This site on an H-type lectin domain-containing protein poses a problem of mixed chemistry. An arginine-rich strand lies among acidic side chains and a few nonpolar ones, so an antibody has to satisfy opposite charges at close quarters while still finding surface to pack against. What follows comes from computation: the structures and effects are plausible predictions that no experiment has checked.

Target: MKRLRNPRTGVEQGDTEVFSDFESGGEMWTGSGPRMRRRAVEFSTAFARPPAVHVSVSLWDMDTSAAIRAELVAENITCQGFDIVFRTWADSRAARLRATWMAIGELPYADDWDVD

Starting antibody Fv: VH: QVQLQESGPGLVKPSETLSLTCTVSGGSIRTSKVFWGWIRQPPGKGLEWIGSINYRGGTYYNPSLKSRVTISVDTSKNQFSLKMNSMTAADTAVYYCARQGDDAVDEDVYDSKVRLDYWGQGTLVTVSS VL: QSALTQPPSVSGAPGQRVAISCTGSSANPEAYGSVHWYQQLPRTAPKLLIYGSDKRPSGVPDRFSGSQSGTSASLVITGLQPEDEADYFCQSYGIFSNVSVFGTGTKVTVL

Backbone model:
Amino acid sequence: MKRLRNPRTGVEQGDTEVFSDFESGGEMWTGSGPRMRRRAVEFSTAFARPPAVHVSVSLWDMDTSAAIRAELVAENITCQGFDIVFRTWADSRAARLRATWMAIGELPYADDWDVD
Amino acid sequence: QVQLQESGPGLVKPSETLSLTCTVSGGSIRTSKVFWGWIRQPPGKGLEWIGSINYRGGTYYNPSLKSRVTISVDTSKNQFSLKMNSMTAADTAVYYCARQGDDAVDEDVYDSKVRLDYWGQGTLVTVSS
Amino acid sequence: QSALTQPPSVSGAPGQRVAISCTGSSANPEAYGSVHWYQQLPRTAPKLLIYGSDKRPSGVPDRFSGSQSGTSASLVITGLQPEDEADYFCQSYGIFSNVSVFGTGTKVTVL
Repeated sequence: MKRLRNPRTGVEQGDTEVFSDFESGGEMWTGSGPRMRRRAVEFSTAFARPPAVHVSVSLWDMDTSAAIRAELVAENITCQGFDIVFRTWADSRAARLRATWMAIGELPYADDWDVD
Repeated sequence: QVQLQESGPGLVKPSETLSLTCTVSGGSIRTSKVFWGWIRQPPGKGLEWIGSINYRGGTYYNPSLKSRVTISVDTSKNQFSLKMNSMTAADTAVYYCARQGDDAVDEDVYDSKVRLDYWGQGTLVTVSS
Repeated sequence: QSALTQPPSVSGAPGQRVAISCTGSSANPEAYGSVHWYQQLPRTAPKLLIYGSDKRPSGVPDRFSGSQSGTSASLVITGLQPEDEADYFCQSYGIFSNVSVFGTGTKVTVL
């Protein structure tokens, strides 16, 4: 449970391409074994405390000639941003992936000061 | 060229906390593409990775050490630090700081071929009463 | 956690070829990932020698080469020189665990 301690609650959301390896011949499409793409996301405004973050697939383009093996998570959640991480392994192949995300958290109180 | 230098006490009493600092020069610690790591080597033995941190404060730790290790970063001083609680004789080692490099495949996208491309000179820490 | 296994020592005369293996468990999915190699000269810090299993950083002589097949990686030194006498470590990064693991280390002796 992340507790919000002031009445200002911020929500930031986005839809972010994590990778596109099909045309470039990148390892998610052409390689084998454990493979990862980590996409850094910066919040437009820093939260007062690390927010709650949810990540979900919005586009999933996987080869079906082998088992589909995939993990999509948020990692390294800080006040300033987080990482979207996609993992695959063995003989699975991923052409491209896009993720939607939402961050909910406490906003800094000092933003109200500049009224003069 | 990036350079790293460890600093801190060379002697720590049993049960006390080790505190080390790594100063980065010739480059900025504020690089989103890298993590900054701590590694140790007991005399005459192999290398053990302790943990890493990025400039935003995101951390990864060796699970065997996680309960007593804290890594922190101070971007205004271009430094990162290691604290290790409850030191014992088994923790006597040379402690290295290093840059954990990775290959960017696009702006802000990495392929996770993480390696240690720049190392500090190392500092010997002895745990003795 | 499983260490990467290396032979404790190898030796060769100047000009010879030596090879160092680095083997992970085939039961461990992370053992199929890329392997990096480090040279540690006596009383010095390790230095990155090979990365991505087969790539040399700038400044590393071409007599050092690396390869990987499955969970087994190899570092080869051709034209062995007296200054190559050092400890050599392999390293992998587990993408699921986010943990770096070093091999057990190999001492190269030049006869």

Residues are numbered sequentially along each chain, not by an antibody scheme. Antibody residues are marked heavy-chain or light-chain, and all others belong to the target.

## Round 1

The starting design is the current lead, and it receives heavy-chain Gly58Arg + light-chain Pro29Gly. The glycine in CDR-H2 grazes Asn76 and Thr78, and the proline in CDR-L1 grazes Pro34.

The pair is predicted to be harmful and is dropped. The variant has no reliable docked position, so there are no contacts to read. Adding or removing glycine and proline may upset loop shape.

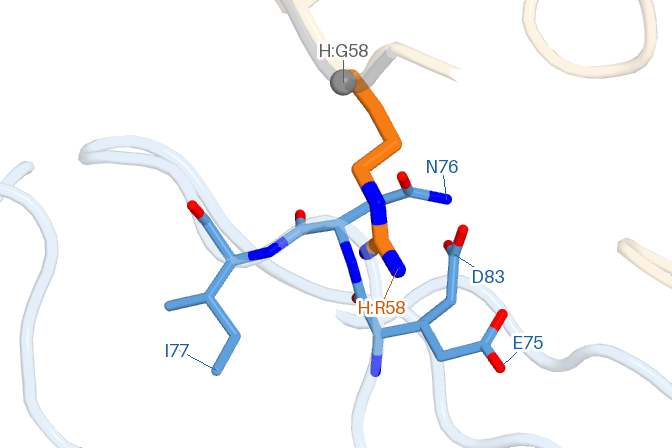
Heavy-chain Gly58Arg, overlaid on the earlier pose near Glu75, Asn76 and Asp83, with the old side chain gray, the new one orange and target residues blue. Dashes in these pictures mark polar contacts in a single prediction; the text follows the consensus of the predictions, so the two can differ.

## Round 2

Heavy-chain Tyr110Gln + Ser112Thr alters CDR-H3. The tyrosine packs against Arg38 and pairs with it backbone to backbone, while the serine only brushes Met36.

Predicted binding is greatly improved, and this becomes the current lead. The glutamine keeps both interactions and adds another hydrogen bond to Arg38. The threonine hydrogen-bonds to Glu27, packs on Arg35 and pairs with the Met36 backbone, and heavy-chain Asp111 now rests against Arg37. Threonine favors extended backbone, so the loop probably lies better along the target strand, though the credit cannot be divided between the changes.

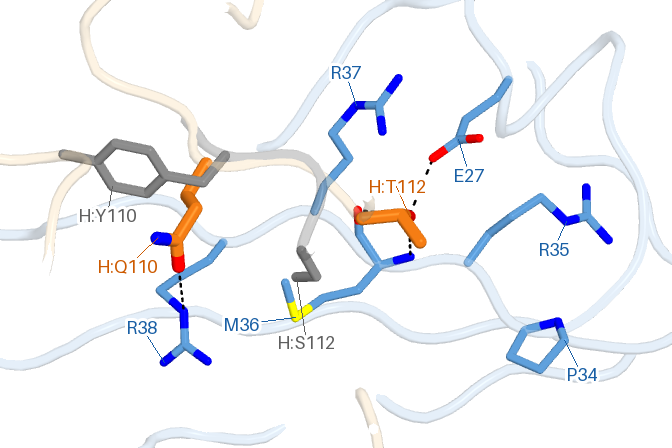
Heavy-chain Tyr110Gln + Ser112Thr beside Glu27 and the stretch from Pro34 to Arg38.

## Round 3

In heavy-chain Tyr55Asn + light-chain Gly33Phe, both original residues make only glancing contact, the tyrosine with Glu42 and the glycine with Pro34.

Together they are predicted to diminish binding sharply, and neither is kept. No convincing complex emerges, and such light contacts do not explain why. The tyrosine may support its loop, or a phenyl ring may not fit where glycine sat.

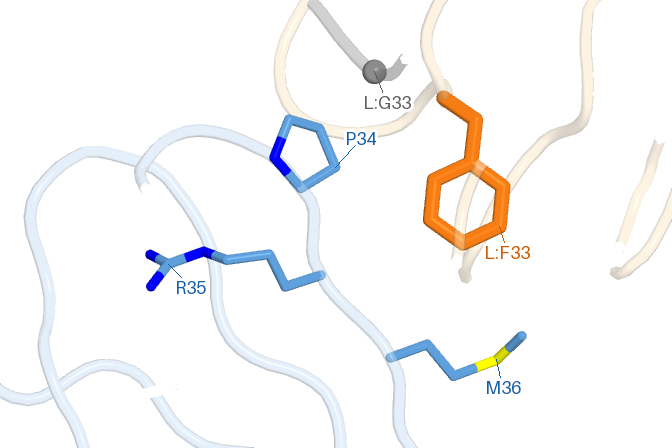
Light-chain Gly33Phe near Pro34, Arg35 and Met36.

## Round 4

Next comes heavy-chain Tyr60Arg + light-chain Ile95Leu. The tyrosine hydrogen-bonds to Arg38, Glu75 and Asn76. The isoleucine, in CDR-L3, packs against Pro34, Arg35, Met36 and Arg87, with a backbone hydrogen bond to the last.

Predicted binding is strongly reduced, the docking becomes uncertain, and the current lead stays. The new arginine could be repelled by Arg38, and leucine's different branching could spoil a close fit.

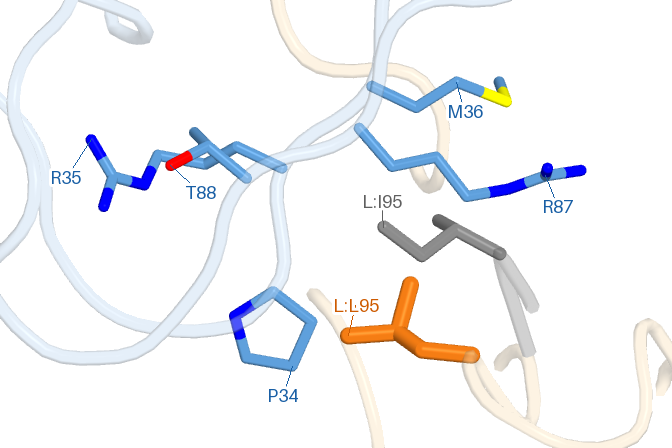
Light-chain Ile95Leu, overlaid on the earlier pose among Pro34, Arg35, Met36 and Arg87.

## Round 5

Heavy-chain Asp108Met + light-chain Pro29Val replaces an aspartate that skims Arg38, Arg39 and Ala40, along with the proline beside Pro34.

This combination is predicted to be very harmful and is discarded. It yields no trustworthy pose. Losing a negative charge near arginines might matter, as might losing the proline's rigidity.

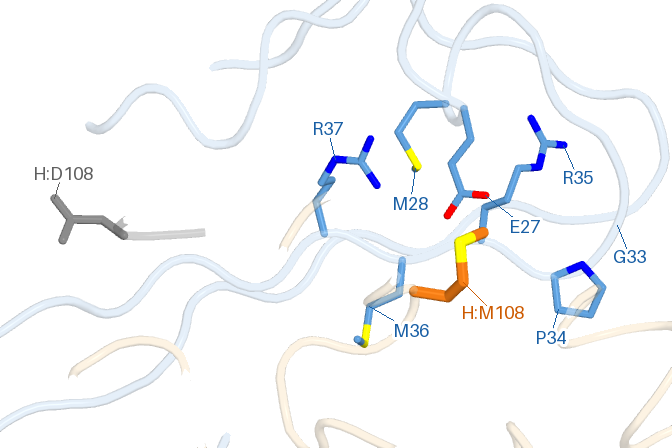
Heavy-chain Asp108Met, overlaid on the earlier pose, with Glu27, Met28 and Gly33 through Arg37.

## Round 6

Heavy-chain Asp108Glu + light-chain Tyr93Leu lengthens the same lightly engaged aspartate and replaces a CDR-L3 tyrosine that hydrogen-bonds to Arg38.

The changes are predicted to diminish binding severely and are set aside. Again the antibody finds no settled position. Since the charge is preserved, suspicion falls on the longer side chain or the missing tyrosine.

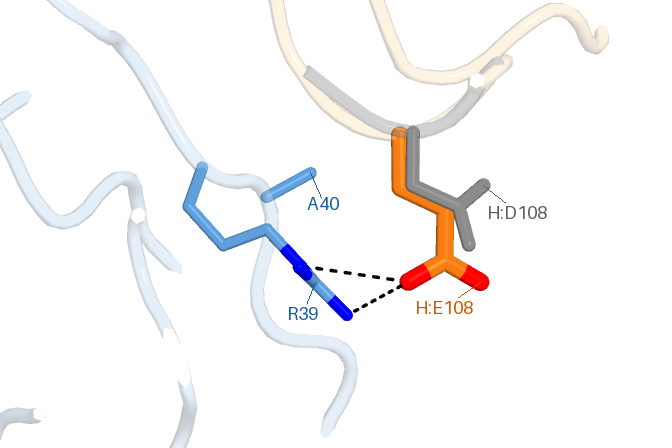
Heavy-chain Asp108Glu beside Arg39 and Ala40.

## Round 7

Heavy-chain Phe35Tyr + Thr112Ser adds a hydroxyl and removes a methyl. The phenylalanine, in CDR-H1, packs on Arg38, and the threonine engages Glu27, Arg35 and Met36.

Predicted binding is much reduced, so the current lead holds. With no dependable pose to inspect, one possibility is that the more flexible serine holds CDR-H3 less firmly against the strand.

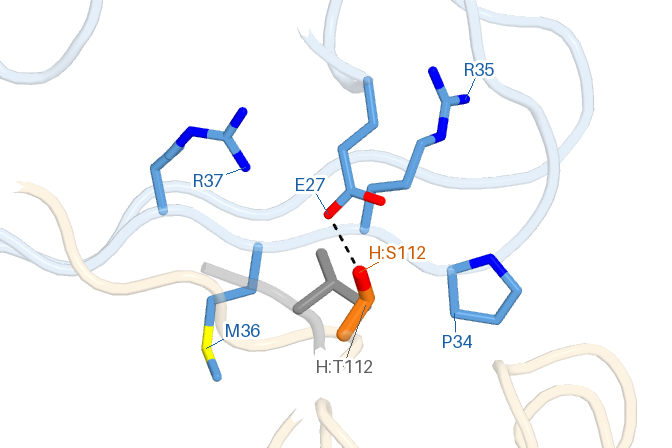
Heavy-chain Thr112Ser with Glu27, Arg35 and Met36.

## Round 8

Heavy-chain Asp108Tyr + Thr112Ser combines the same threonine change, at Glu27, Arg35 and Met36, with replacement of the aspartate skimming Arg38 through Ala40.

The pair is predicted to be harmful and is not retained. The tyrosine packs on Phe19 and Arg37, but the serine keeps only the Glu27 hydrogen bond. Nearby contacts rearrange, and heavy-chain Asp106 loses its salt bridge to Arg39. The new packing apparently fails to make up for the lost grip on Arg35 and Met36.

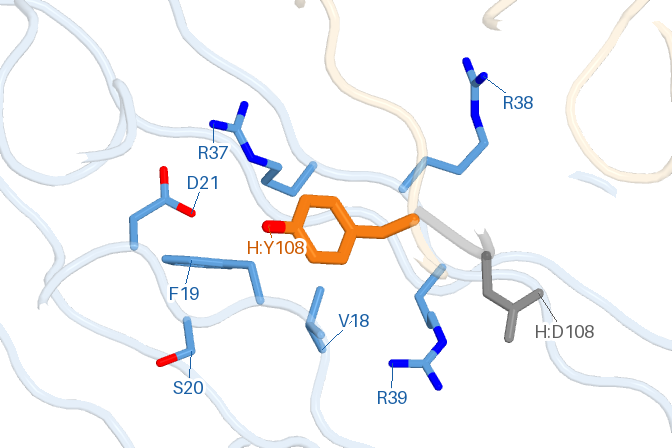
Heavy-chain Asp108Tyr with Phe19, Arg37, Arg38 and Arg39.

## Round 9

Heavy-chain Phe35Tyr + Arg56Leu revisits the phenylalanine on Arg38. The CDR-H2 arginine packs on Gln80, forms a salt bridge with Asp83 and hydrogen-bonds through its backbone to Thr78.

These changes are predicted to boost binding, and both enter the current lead. The tyrosine hydrogen-bonds to Asn76 and Asp83. The leucine keeps the Thr78 bond and packs across Glu42, Gln80 and Gly81, while heavy-chain Thr59 gains a backbone bond to Asn76. The changes look complementary, with tyrosine taking over Asp83 as leucine covers the adjacent surface. This also makes the serine the likelier culprit in round 7.

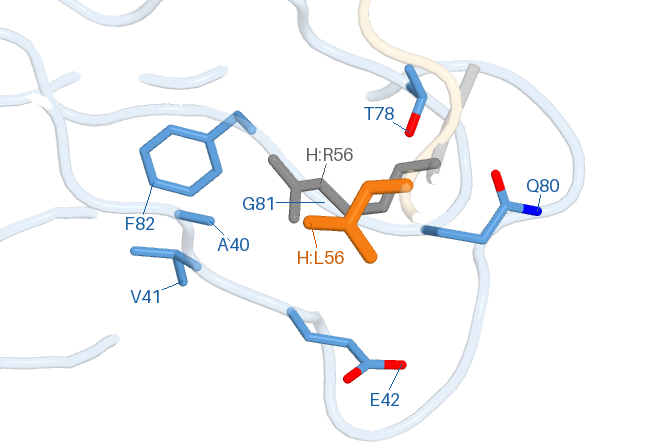
Heavy-chain Arg56Leu against Glu42, Thr78, Gln80 and Gly81.

## Round 10

Light-chain Pro29Leu + Ile95Glu changes the proline that grazes Pro34 and the isoleucine lodged among Pro34, Arg35, Met36 and Arg87.

Predicted binding is markedly reduced, and both are rejected. The leucine makes no lasting contact. The glutamate retains Pro34 and the backbone bond to Arg87 but loses the remaining packing. Despite the arginines, this spot seems to prefer a nonpolar shape to a countercharge.

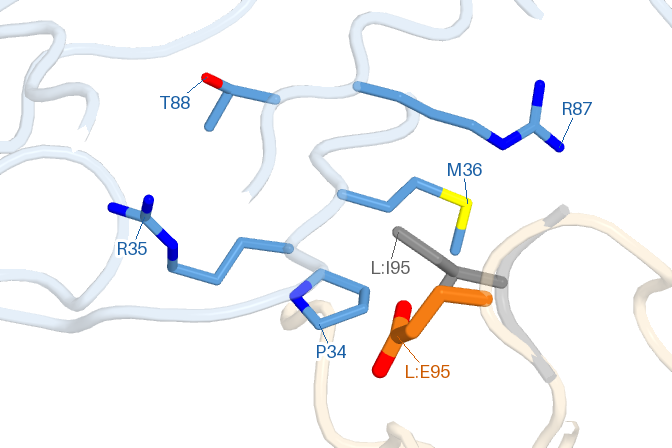
Light-chain Ile95Glu among Pro34, Arg35, Met36 and Arg87.

## Round 11

Heavy-chain Asp108Asn + light-chain Tyr93Phe concerns an aspartate that now forms a salt bridge with Arg39, and the tyrosine bonded to Arg38.

The pair is predicted to be harmless but offers no clear gain, so the current lead stays. The asparagine only brushes Arg39, the phenylalanine packs on Met36, and heavy-chain Gln110 stops packing on Arg38. Neither the charge nor the hydroxyl appears essential. Set against round 6, this suggests that size and shape matter more here.

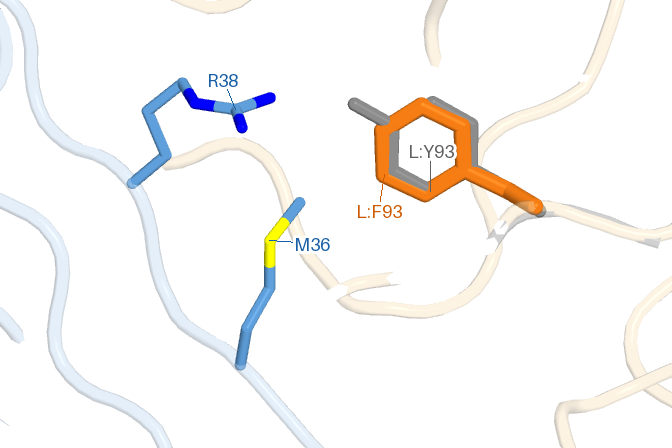
Light-chain Tyr93Phe near Met36 and Arg38.

## Round 12

Heavy-chain Ser32Trp + Gln110Tyr replaces a CDR-H1 serine at the edge of Ala40 and the glutamine that packs on and hydrogen-bonds to Arg38.

It is predicted to diminish binding and goes no further. The tryptophan packs on Arg39, but the tyrosine loses Arg38, backbone pairing included, and merely skims Glu17, Val18, Arg37 and Arg39. Tyrosine made that pairing in the starting design, so the bulky tryptophan may help displace the loop.

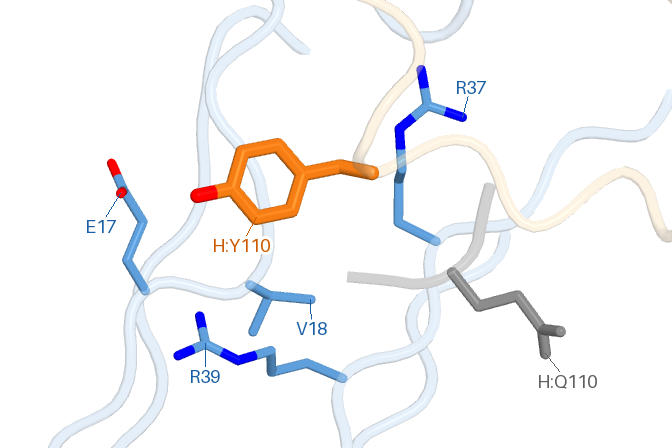
Heavy-chain Gln110Tyr with Glu17, Val18, Arg37 and Arg39, the earlier antibody overlaid on the new pose.

## Round 13

In heavy-chain Asp111Tyr + light-chain Phe96Tyr, the aspartate lightly touches Met36 and Arg37, and the phenylalanine packs on Arg87 and Trp89.

Predicted binding is reduced, leaving the current lead in place. The heavy-chain tyrosine finds no stable partner, and the light-chain one loses Trp89. Light-chain Ile95 also slips off Arg35, and heavy-chain Gln110 no longer packs on Arg38. These losses seem to outweigh gains that include a salt bridge from heavy-chain Asp102 to Arg38.

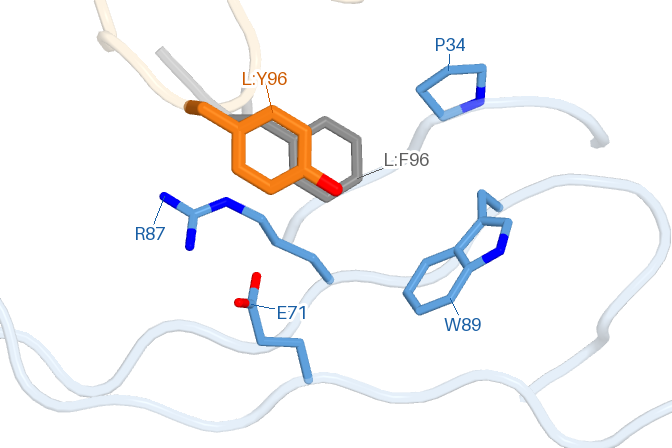
Light-chain Phe96Tyr near Pro34, Arg87 and Trp89.

## Round 14

Heavy-chain Tyr60Asn + Gln100Glu changes a tyrosine that packs on Arg38 and Asn76 and hydrogen-bonds to Glu75 and Asn76. The CDR-H3 glutamine has no persistent target contact.

The pair is predicted to be helpful and is carried forward. The asparagine keeps only the Asn76 hydrogen bond, and the glutamate makes no steady contact either. Heavy-chain Thr112 gains a backbone bond to Glu27, while heavy-chain Thr59 loses its bond to Asn76. These contacts do not readily explain the gain, though extra negative charge may suit the arginine-rich strand.

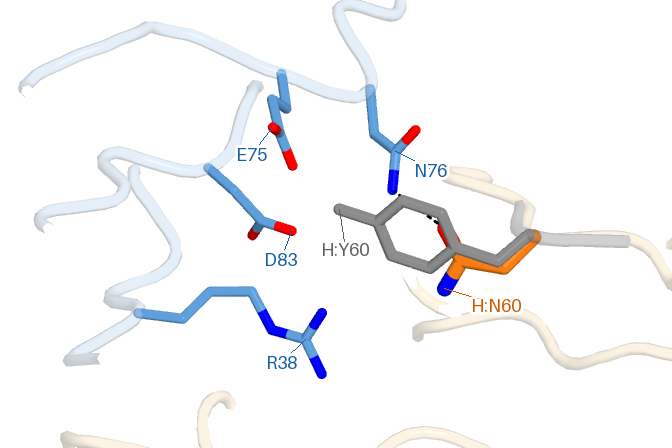
Heavy-chain Tyr60Asn with Arg38, Glu75, Asn76 and Asp83.

## What the target wants

The round 14 design is the best overall, with a confidently modelled interface and predicted binding greatly improved over the start. It carries heavy-chain Phe35Tyr + Arg56Leu + Tyr60Asn + Gln100Glu + Tyr110Gln + Ser112Thr.

Final design: VH: QVQLQESGPGLVKPSETLSLTCTVSGGSIRTSKVYWGWIRQPPGKGLEWIGSINYLGGTNYNPSLKSRVTISVDTSKNQFSLKMNSMTAADTAVYYCAREGDDAVDEDVQDTKVRLDYWGQGTLVTVSS VL: QSALTQPPSVSGAPGQRVAISCTGSSANPEAYGSVHWYQQLPRTAPKLLIYGSDKRPSGVPDRFSGSQSGTSASLVITGLQPEDEADYFCQSYGIFSNVSVFGTGTKVTVL

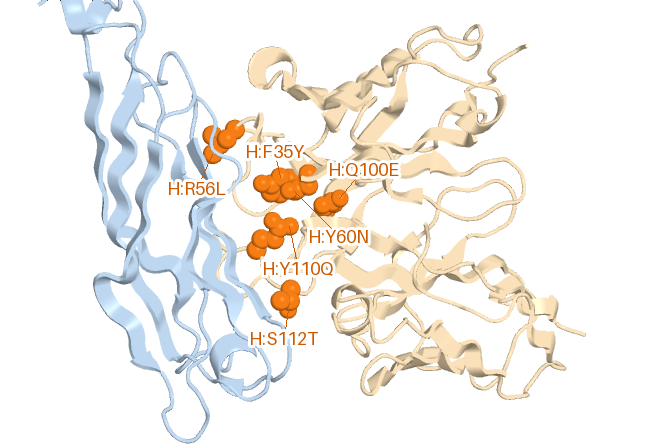
The final complex, with the target pale blue, the antibody pale orange and the changed side chains as orange spheres.

The predictions favor a CDR-H3 lying along the arginine-rich strand, with heavy-chain Gln110 hydrogen-bonding to Arg38 and the branched hydroxyl side chain of heavy-chain Thr112 engaging Glu27, Arg35 and Met36. Around them, heavy-chain Asp106, Asp111 and Lys113 supply countercharges for Arg39, Arg37 and Glu27, respectively.

On one flank, they favor heavy-chain Tyr35 bonding to Asn76 and Asp83, nonpolar heavy-chain Leu56 over Gln80 and Gly81, and a neutral hydrogen-bonding partner for Asn76 at heavy-chain position 60. On the other, they favor the nonpolar packing of light-chain Ile95 across Pro34 to Met36 and light-chain Phe96 against Arg87 and Trp89, with an aromatic ring at light-chain position 93.

Because every change came in a pair, the cautions are inferences. The predictions argue against serine at heavy-chain 112, larger side chains at heavy-chain 108, replacing light-chain Pro29 or Ile95, and adding bulk at the rim at the expense of the central backbone pairing.